# Substitutions in a minibinder against an Anaeromyxobacter peptidase

The target was a peptidase from Anaeromyxobacter, possibly a single domain of it.

Target sequence: MPARVTVLAVGSVQRPLLAEVGATLTHTFGPASHLGPSQATPVYAFNKDRQQYHSTAVLRRLAQLSQAALGPVVAVTDVDLFVPDAPFVFGEADRDARTAIVSLFRLGHGPDGRPAEPERLRRRLQAESIHELGHLLGLSHCQDARCAMFLSHKPSDSDRKQAGLCAACRSALGMG

Starting 76-residue binder: MIVLEVYFPGNPRAEIEAQLSKYKDVKFRIEPDEKNVRDAYLENVSPSLAIKIAKALERYLKKIKPEAIVTVYGNR

This is the structural model for those sequences.
């Protein structure tokens, strides 16, 4: 288990929300959290045909920053993410670079386009942030739909998750 | 697997089926609705094509009910 985790914004993400993500990661995994330098909207990763941002390109840029970090970096972004083999991702983790990103873009609205309650957005973001750091620490996807390591297809899947890991995933990390 | 999440007040199953049937190589399964939300699962479809299908389906459904929304999701 690393001693520290760095949390930082990519785009326009409010500091209290970043602090909540950091506190959640510390509570779940143990490492102390620190706020890293905010990054601008990642225009270099924008794909015009998709109207989305290529998460792998963002992670590659962030990997340069994470070389100096004393532990994993978890970025939170307000932009919509994709990878070529999926129409959308909540986030992505690069274990070799020890860097992950999670997007709040789709977490704040329901299927009808209406804004979700602020607490629901926060709980969804907590679950998905745990998911991505879990990947950086070596966890695979879990079949328990209440575990943060369950693969969410839609924001409503995140609503079923606890802000935490199941016993099997905790054991896989050597935790009690 | 790629999922089109369809928000539509009413019963758009026949309309969804007709529109998705235009894509001869795409297999699909339409689930029952829950609270005006219905999932259509697509197979044998690229992410780019799925996005185009979702946009076309949304345009069609909005002609019937302007509040219709089609959102594409998928896993890696």
């Amino acid at each position: 288990m690393p001693a520290r985790v760095t949390v930082l914004a990519v785009g326009s993400v409010q500091r209290p929300l970043l602090a909540e993500v950091g506190a959640t990661l510390t509570h779940t995994f143990g490492p102390a959290s620190h706020l890293g330098p905010s990054q601008a909207t990642p225009v270099y990763a924008f794909n015009k045909d998709r109207q989305q941002y290529h998460s792998t390109a963002v992670l590659r840029r962030l990997a340069q920053l994470s070389q100096a970090a004393l532990g994993p970096v978890v970025a939170v972004t307000d932009v919509d993410l994709f990878v070529p083999d999926a129409p959308f991702v909540f986030g992505e983790a690069d274990r070799d670079a020890r860097t992950a990103i999670v997007s709040l873009f789709r977490l704040g609205h329901g299927p009808d386009g209406r804004p979700a309650e602020p607490e629901r957005l926060r709980r969804r973001l907590q679950a998905e942030s745990i998911h991505e750091l879990g990947h950086l620490l070596g966890l695979s996807h879990c079949q328990d739909a209440r575990c943060a390591m369950f693969l969410s297809h839609k924001p409503s899947d995140s609503d079923r998750k606890q802000a935490g890991l199941c016993a099997a995933c905790r054991s896989a990390l050597g935790m009690g | 697997m790629i999922v089109l999440e369809v928000y539509f007040p009413g019963n758009p199953r026949a309309e969804i089926e007709a529109q998705l049937s235009k894509y001869k190589d795409v297999k699909f399964r339409i689930e029952p609705d829950e609270k005006n939300v219905r999932d259509a699962y697509l197979e044998n479809v690229s992410p780019s094509l799925a996005i185009k299908i979702a946009k076309a389906l949304e345009r069609y459904l909005k002609k019937i009910k302007p509040e219709a929304i089609v959102t594409v999701y998928g896993n890696r």

The site consisted mostly of loops, presenting nonpolar surface at target Pro87, Phe88 and Pro111 alongside the charged Arg50, Arg106, Asp112 and Lys154. The binder met it mainly with three strands, its second helix and its C-terminal tail. All structures and binding outcomes were computed, not measured. Each candidate carried several binder substitutions and was compared with the working design, the best one up to that point.

## Pro47 to Val, Asn75 to Ser

With Val47 and Ser75, predicted binding was reduced. Helical Val47 kept proline's contacts with target Asp85, Ala86 and Pro87, but the shorter Ser75 in the tail lost its hydrogen bond to target His153. Binder Ile51 also left target Pro87.

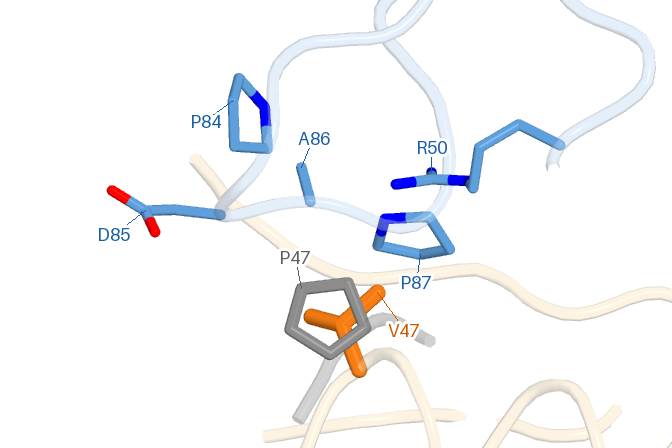
Pro47 to Val beside target Asp85, Ala86 and Pro87, with the old side chain gray, the new one orange and target residues blue. The close-ups each come from a single predicted structure, whose polar contacts are dashed; the description keeps to bonds found in a majority of the models.

## Asp39 to Ala, Ile51 to Val, Val72 to Phe

This candidate ranked far lower and could not be placed reliably. Alanine removed the charge that paired with target Lys154. Val51 offered less bulk toward target Arg50 and Pro87, while Phe72 may have crowded Pro87.

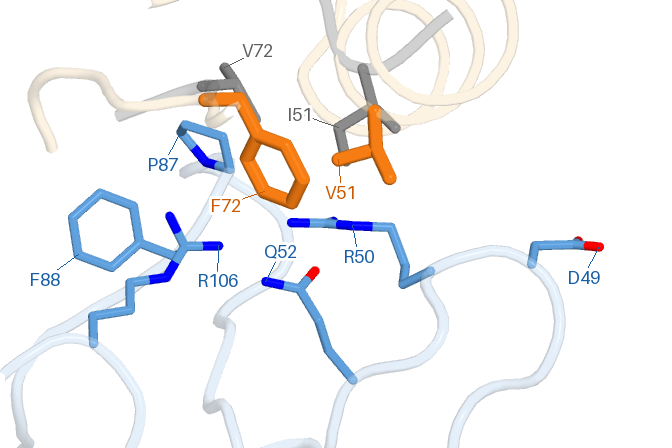
Val72 to Phe and Ile51 to Val near target Arg50, Pro87 and Arg106.

## Tyr7 to Gln, Tyr73 to Leu

Predicted affinity decreased sharply with Gln7 and Leu73, and the binding mode became uncertain. Tyr7 had covered target Pro111 and Asp112, and Tyr73 target Phe88 and His153 to Pro155. Losing either broad ring could have been responsible.

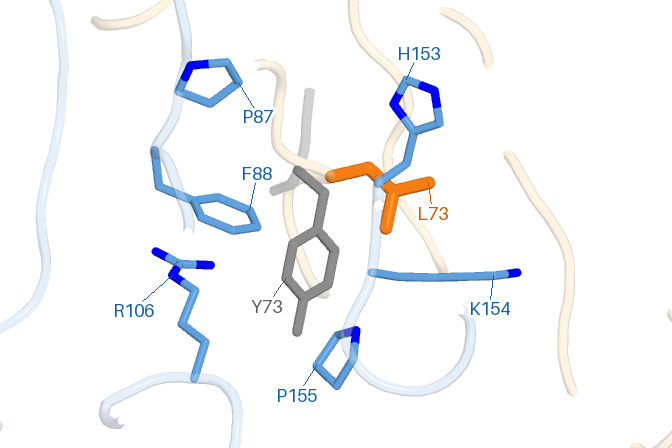
Tyr73 to Leu near target Phe88, His153, Lys154 and Pro155.

## Val3 to Ile, Asn75 to Ser

Ile3 with Ser75 improved predicted binding, and this became the working design. In the first strand, the larger isoleucine reached target Lys154, where valine had made no lasting contact. Ser75 this time preserved asparagine's contact with target Leu151 and hydrogen bond to His153.

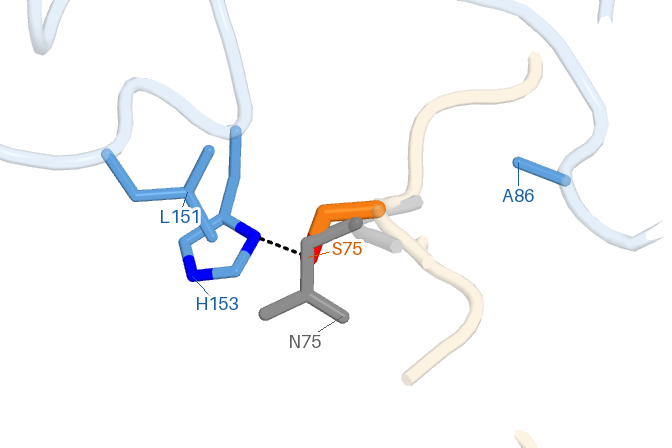
Asn75 to Ser near target Ala86, Leu151 and His153.

## Ile3 to Val, Tyr7 to Phe

The candidate with Val3 and Phe7 ranked lower. Phenylalanine still lay against target Pro111 and Asp112, so valine's withdrawal from target Lys154 seemed the likelier cause.

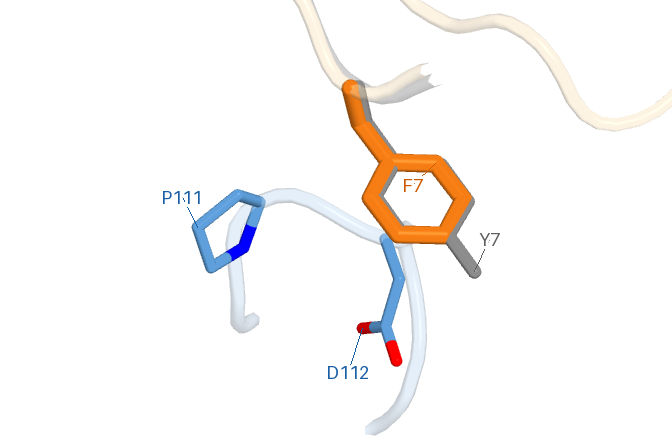
Tyr7 to Phe beside target Pro111 and Asp112.

## Glu5 to Ile, Val72 to Lys

Ile5 and Lys72 were predicted to impair binding severely, leaving no dependable placement. Isoleucine could not form the first strand's salt bridge to target Lys154. Lysine brought a charge to a fourth-strand position that had touched the nonpolar target Pro87, near Arg106.

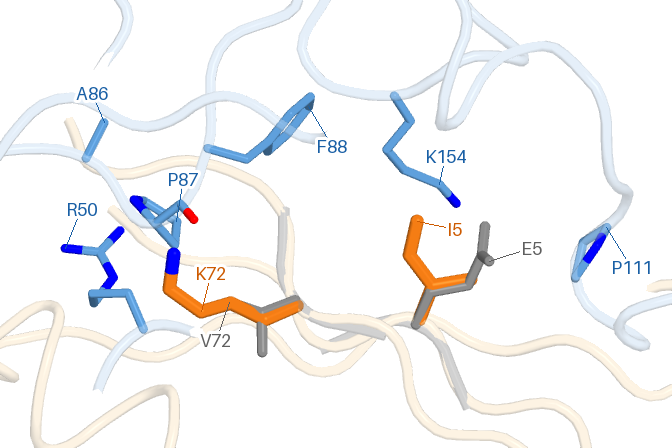
Glu5 to Ile and Val72 to Lys, overlaid on the earlier pose near target Pro87, Pro111 and Lys154.

## Glu5 to Asp, Val72 to Pro

With Asp5 and Pro72, predicted binding was greatly reduced and the complex was poorly defined. Aspartate kept the charge but may have fallen short of target Lys154. Proline, lacking an amide hydrogen, may have distorted the strand whose backbone bonded to target Arg106.

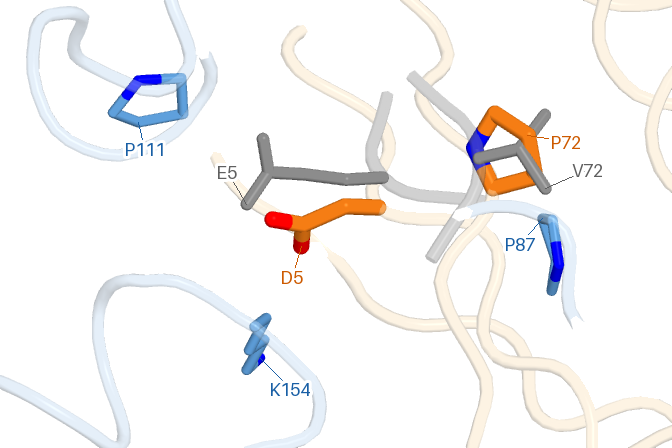
Val72 to Pro and Glu5 to Asp near target Pro87, Pro111 and Lys154.

## Ile3 to Val, Ile51 to Arg

Val3 with Arg51 ranked far lower. Where Ile51 had rested against target Arg50, arginine put two positive charges close together, probably causing repulsion. Val3 also gave up target Lys154 and only grazed His153.

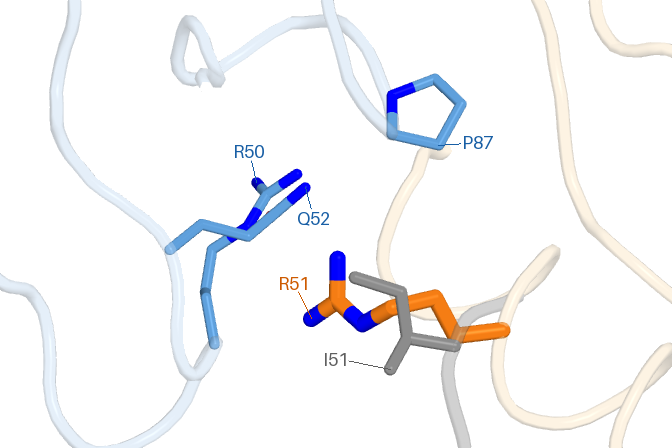
Ile51 to Arg near target Arg50, Gln52 and Pro87.

## Glu5 to Arg, Tyr73 to Thr

Predicted affinity fell steeply with Arg5 and Thr73, and no credible docking emerged. Arginine reversed the charge facing target Lys154. Threonine was probably too small to span target Phe88, Lys154 and Pro155.

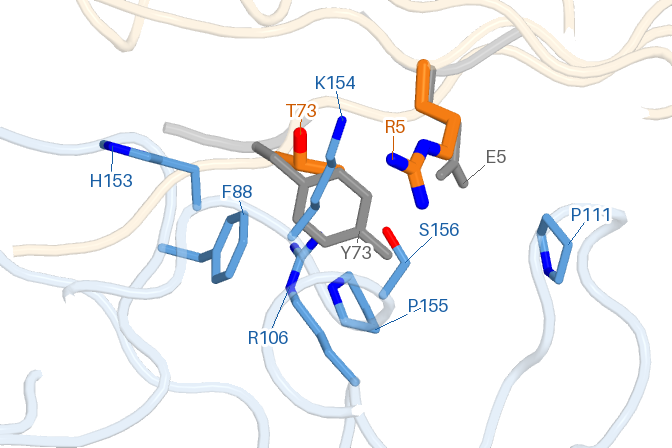
Tyr73 to Thr and Glu5 to Arg near target Phe88, Lys154 and Pro155.

## Ile3 to Tyr, Glu5 to Pro, Ile51 to Trp

These substitutions strongly reduced predicted binding. Trp51 kept target Arg50, added Gln52 and hydrogen-bonded to the Pro87 backbone. However, Tyr3 merely brushed target Lys154, positions 5 and 39 lost their salt bridges to it, and Tyr7 left target Pro111. Proline may have disrupted the first strand.

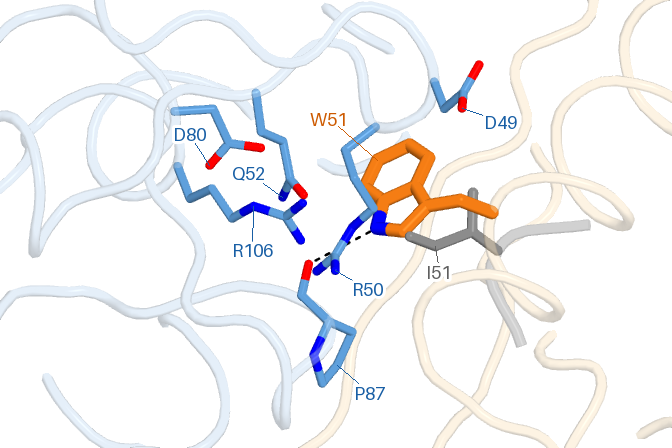
Ile51 to Trp near target Arg50, Gln52 and Pro87.

## Glu5 to Trp, Ile69 to Arg

The candidate carrying Trp5 and Arg69 ranked much lower. Tryptophan touched target Gly110, Pro111 and Pro155, arginine stayed against target Asp112, and binder Gly74 gained a backbone hydrogen bond with target His153. These apparently did not offset the lost salt bridge from position 5 to target Lys154.

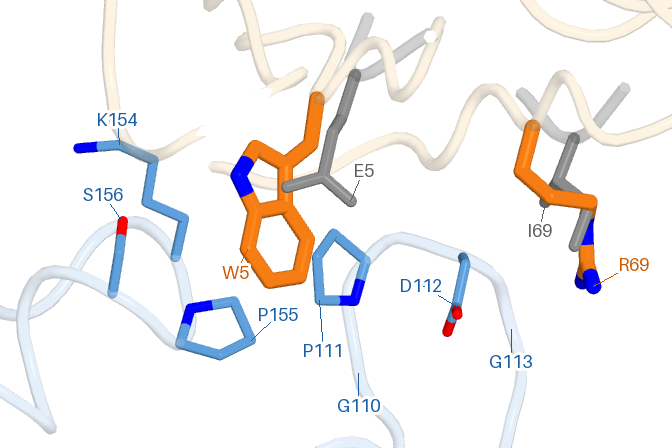
Glu5 to Trp and Ile69 to Arg near target Pro111, Asp112 and Lys154.

## Pro47 to Glu, Val72 to Gln

Glu47 and Gln72 were predicted to impair binding. Both polar side chains only skimmed target Pro87, and the backbone bond to target Arg106 disappeared. Binder Ile2 and Ile51 also lost contacts. New ones, including bonds from binder Asp33 to target Lys154 and Ser156, seemingly did not compensate.

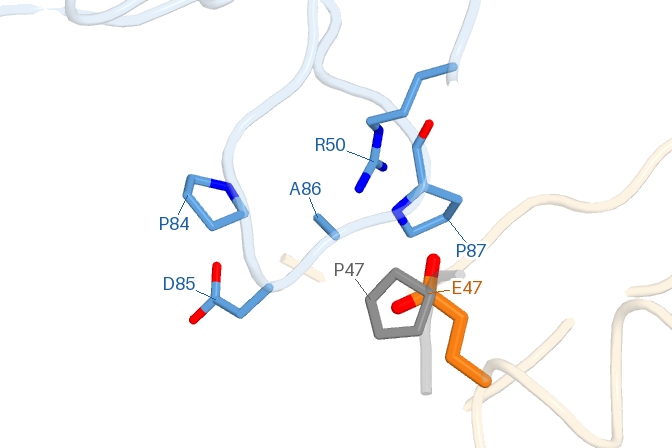
Pro47 to Glu near target Arg50, Ala86 and Pro87.

## Pro47 to Val, Tyr73 to Met

Predicted affinity increased with Val47 and Met73, and both were carried forward. Each kept its predecessor's contacts, methionine lying against target Phe88, Lys154 and Pro155. Although Ile3 left target Lys154, the tail engaged further: Gly74 bonded to the target His153 backbone, and Ser75 met target Phe88 and bonded to the Phe90 backbone. Flexible methionine may have let the tail settle, but its effect was not isolated.

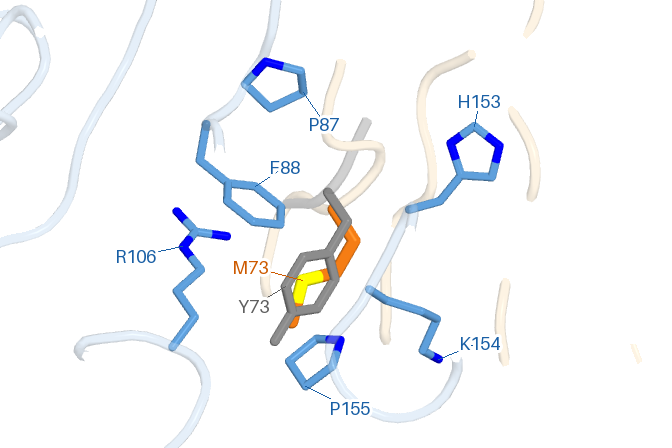
Tyr73 to Met near target Phe88, His153, Lys154 and Pro155.

## Tyr7 to Ala, Thr71 to Ser, Ser75 to Met

This combination ranked far lower. Ala7 lost target Asp112, and Ser71 lost a marginal contact with Arg106. Met75, lacking a hydroxyl, exchanged target Phe88 and Phe90 for Leu151. Binder Met1 left target His153, and binder Arg76 lost its salt bridge to target Asp85.

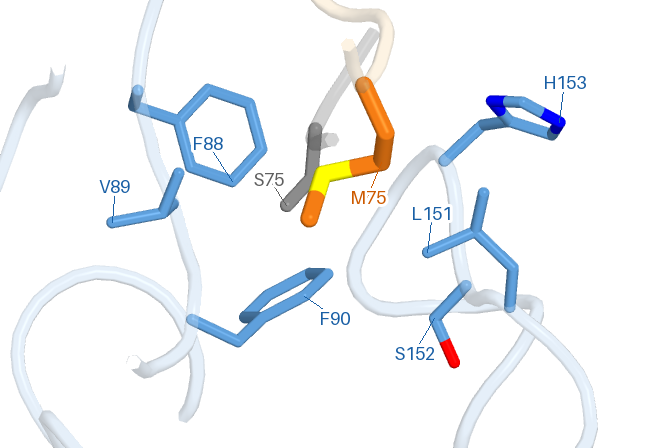
Ser75 to Met near target Phe88, Phe90, Leu151 and His153.

## Glu5 to Met, Ser75 to Leu

With Met5 and Leu75, predicted binding was severely reduced and the binder's position became unreliable. These nonpolar side chains could supply neither the salt bridge to target Lys154 nor the hydrogen bond to the target Phe90 backbone.

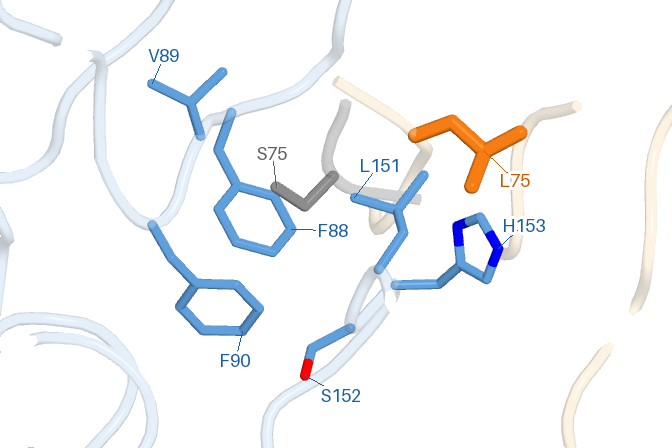
Ser75 to Leu, overlaid on the earlier pose near target Phe88, Phe90 and His153.

## Tyr7 to Phe, Glu34 to Ser, Ile51 to Tyr

Phe7, Ser34 and Tyr51 together improved predicted binding and entered the working design. Phe7 retained target Pro111 and Asp112, and position 34 remained without steady contacts. Tyr51, the likeliest contributor, traded isoleucine's contact with target Arg50 for one with Pro87 and hydrogen-bonded to that residue's backbone.

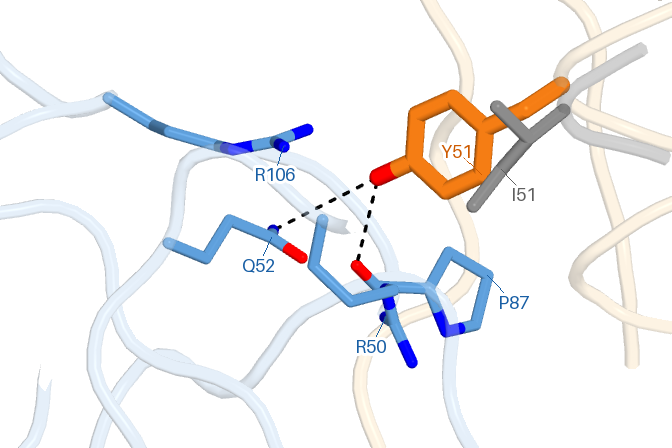
Ile51 to Tyr near target Arg50, Gln52 and Pro87.

## Glu5 to Arg, Val72 to Ala

Arg5 with Ala72 ranked far lower and gave no trustworthy complex. Arginine again set a positive charge opposite target Lys154, while alanine probably left too little side chain against target Pro87.

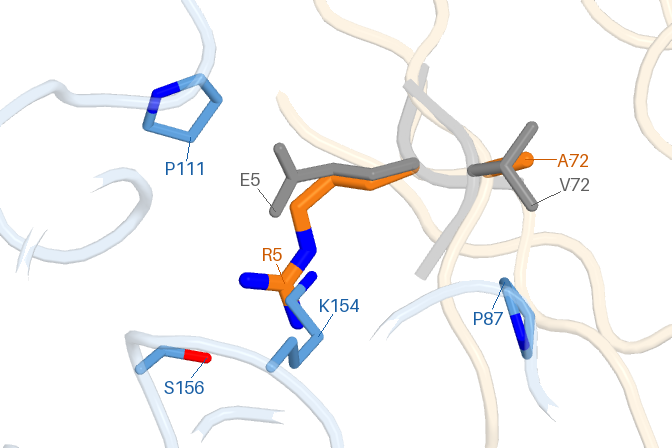
Glu5 to Arg and Val72 to Ala, overlaid on the earlier pose near target Pro87, Pro111 and Lys154.

## The final design

The best design differed from the start at Ile3, Phe7, Ser34, Val47, Tyr51, Met73 and Ser75. It ranked far higher, and its interface was predicted with confidence.

Final sequence: MIILEVFFPGNPRAEIEAQLSKYKDVKFRIEPDSKNVRDAYLENVSVSLAYKIAKALERYLKKIKPEAIVTVMGSR

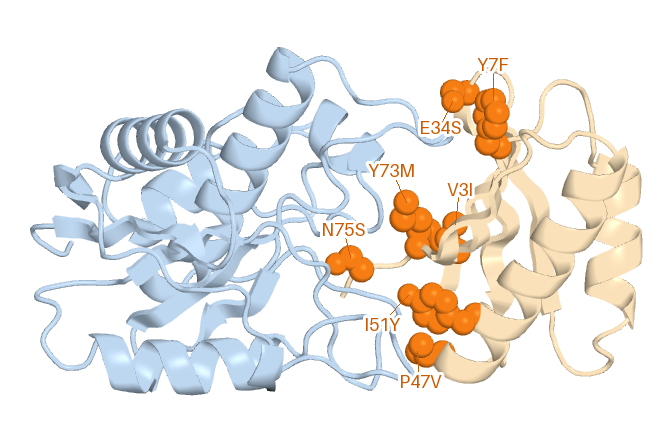
The final complex, with the target pale blue, the binder pale orange and side chains differing from the start as orange spheres.

## What the predictions favored

Because substitutions came in groups, these preferences were inferred. The predictions favored acidic side chains around target Lys154, supplied by binder Glu5, Asp33 and Asp39. Every candidate replacing Glu5 ranked far lower, even with aspartate.

Target Pro87 suited compact nonpolar neighbors in binder Ile2, Val47 and Val72, plus Tyr51, which could both cover it and bond to its backbone. All replacements of Val72, whose backbone bonded to target Arg106, came in lower-ranked candidates. Glutamate at 47 and arginine at 51 also appeared best avoided.

The predictions also favored an aromatic ring at binder position 7 against target Pro111 and Asp112, and methionine or tyrosine at 73, rather than leucine or threonine, across target Phe88, Lys154 and Pro155. In the tail, they favored a small polar Ser75 over bulky nonpolar residues, within a hydrogen-bond network joining Gly74 and Ser75 to target His153 and Phe90, while Arg76 paired with target Asp85.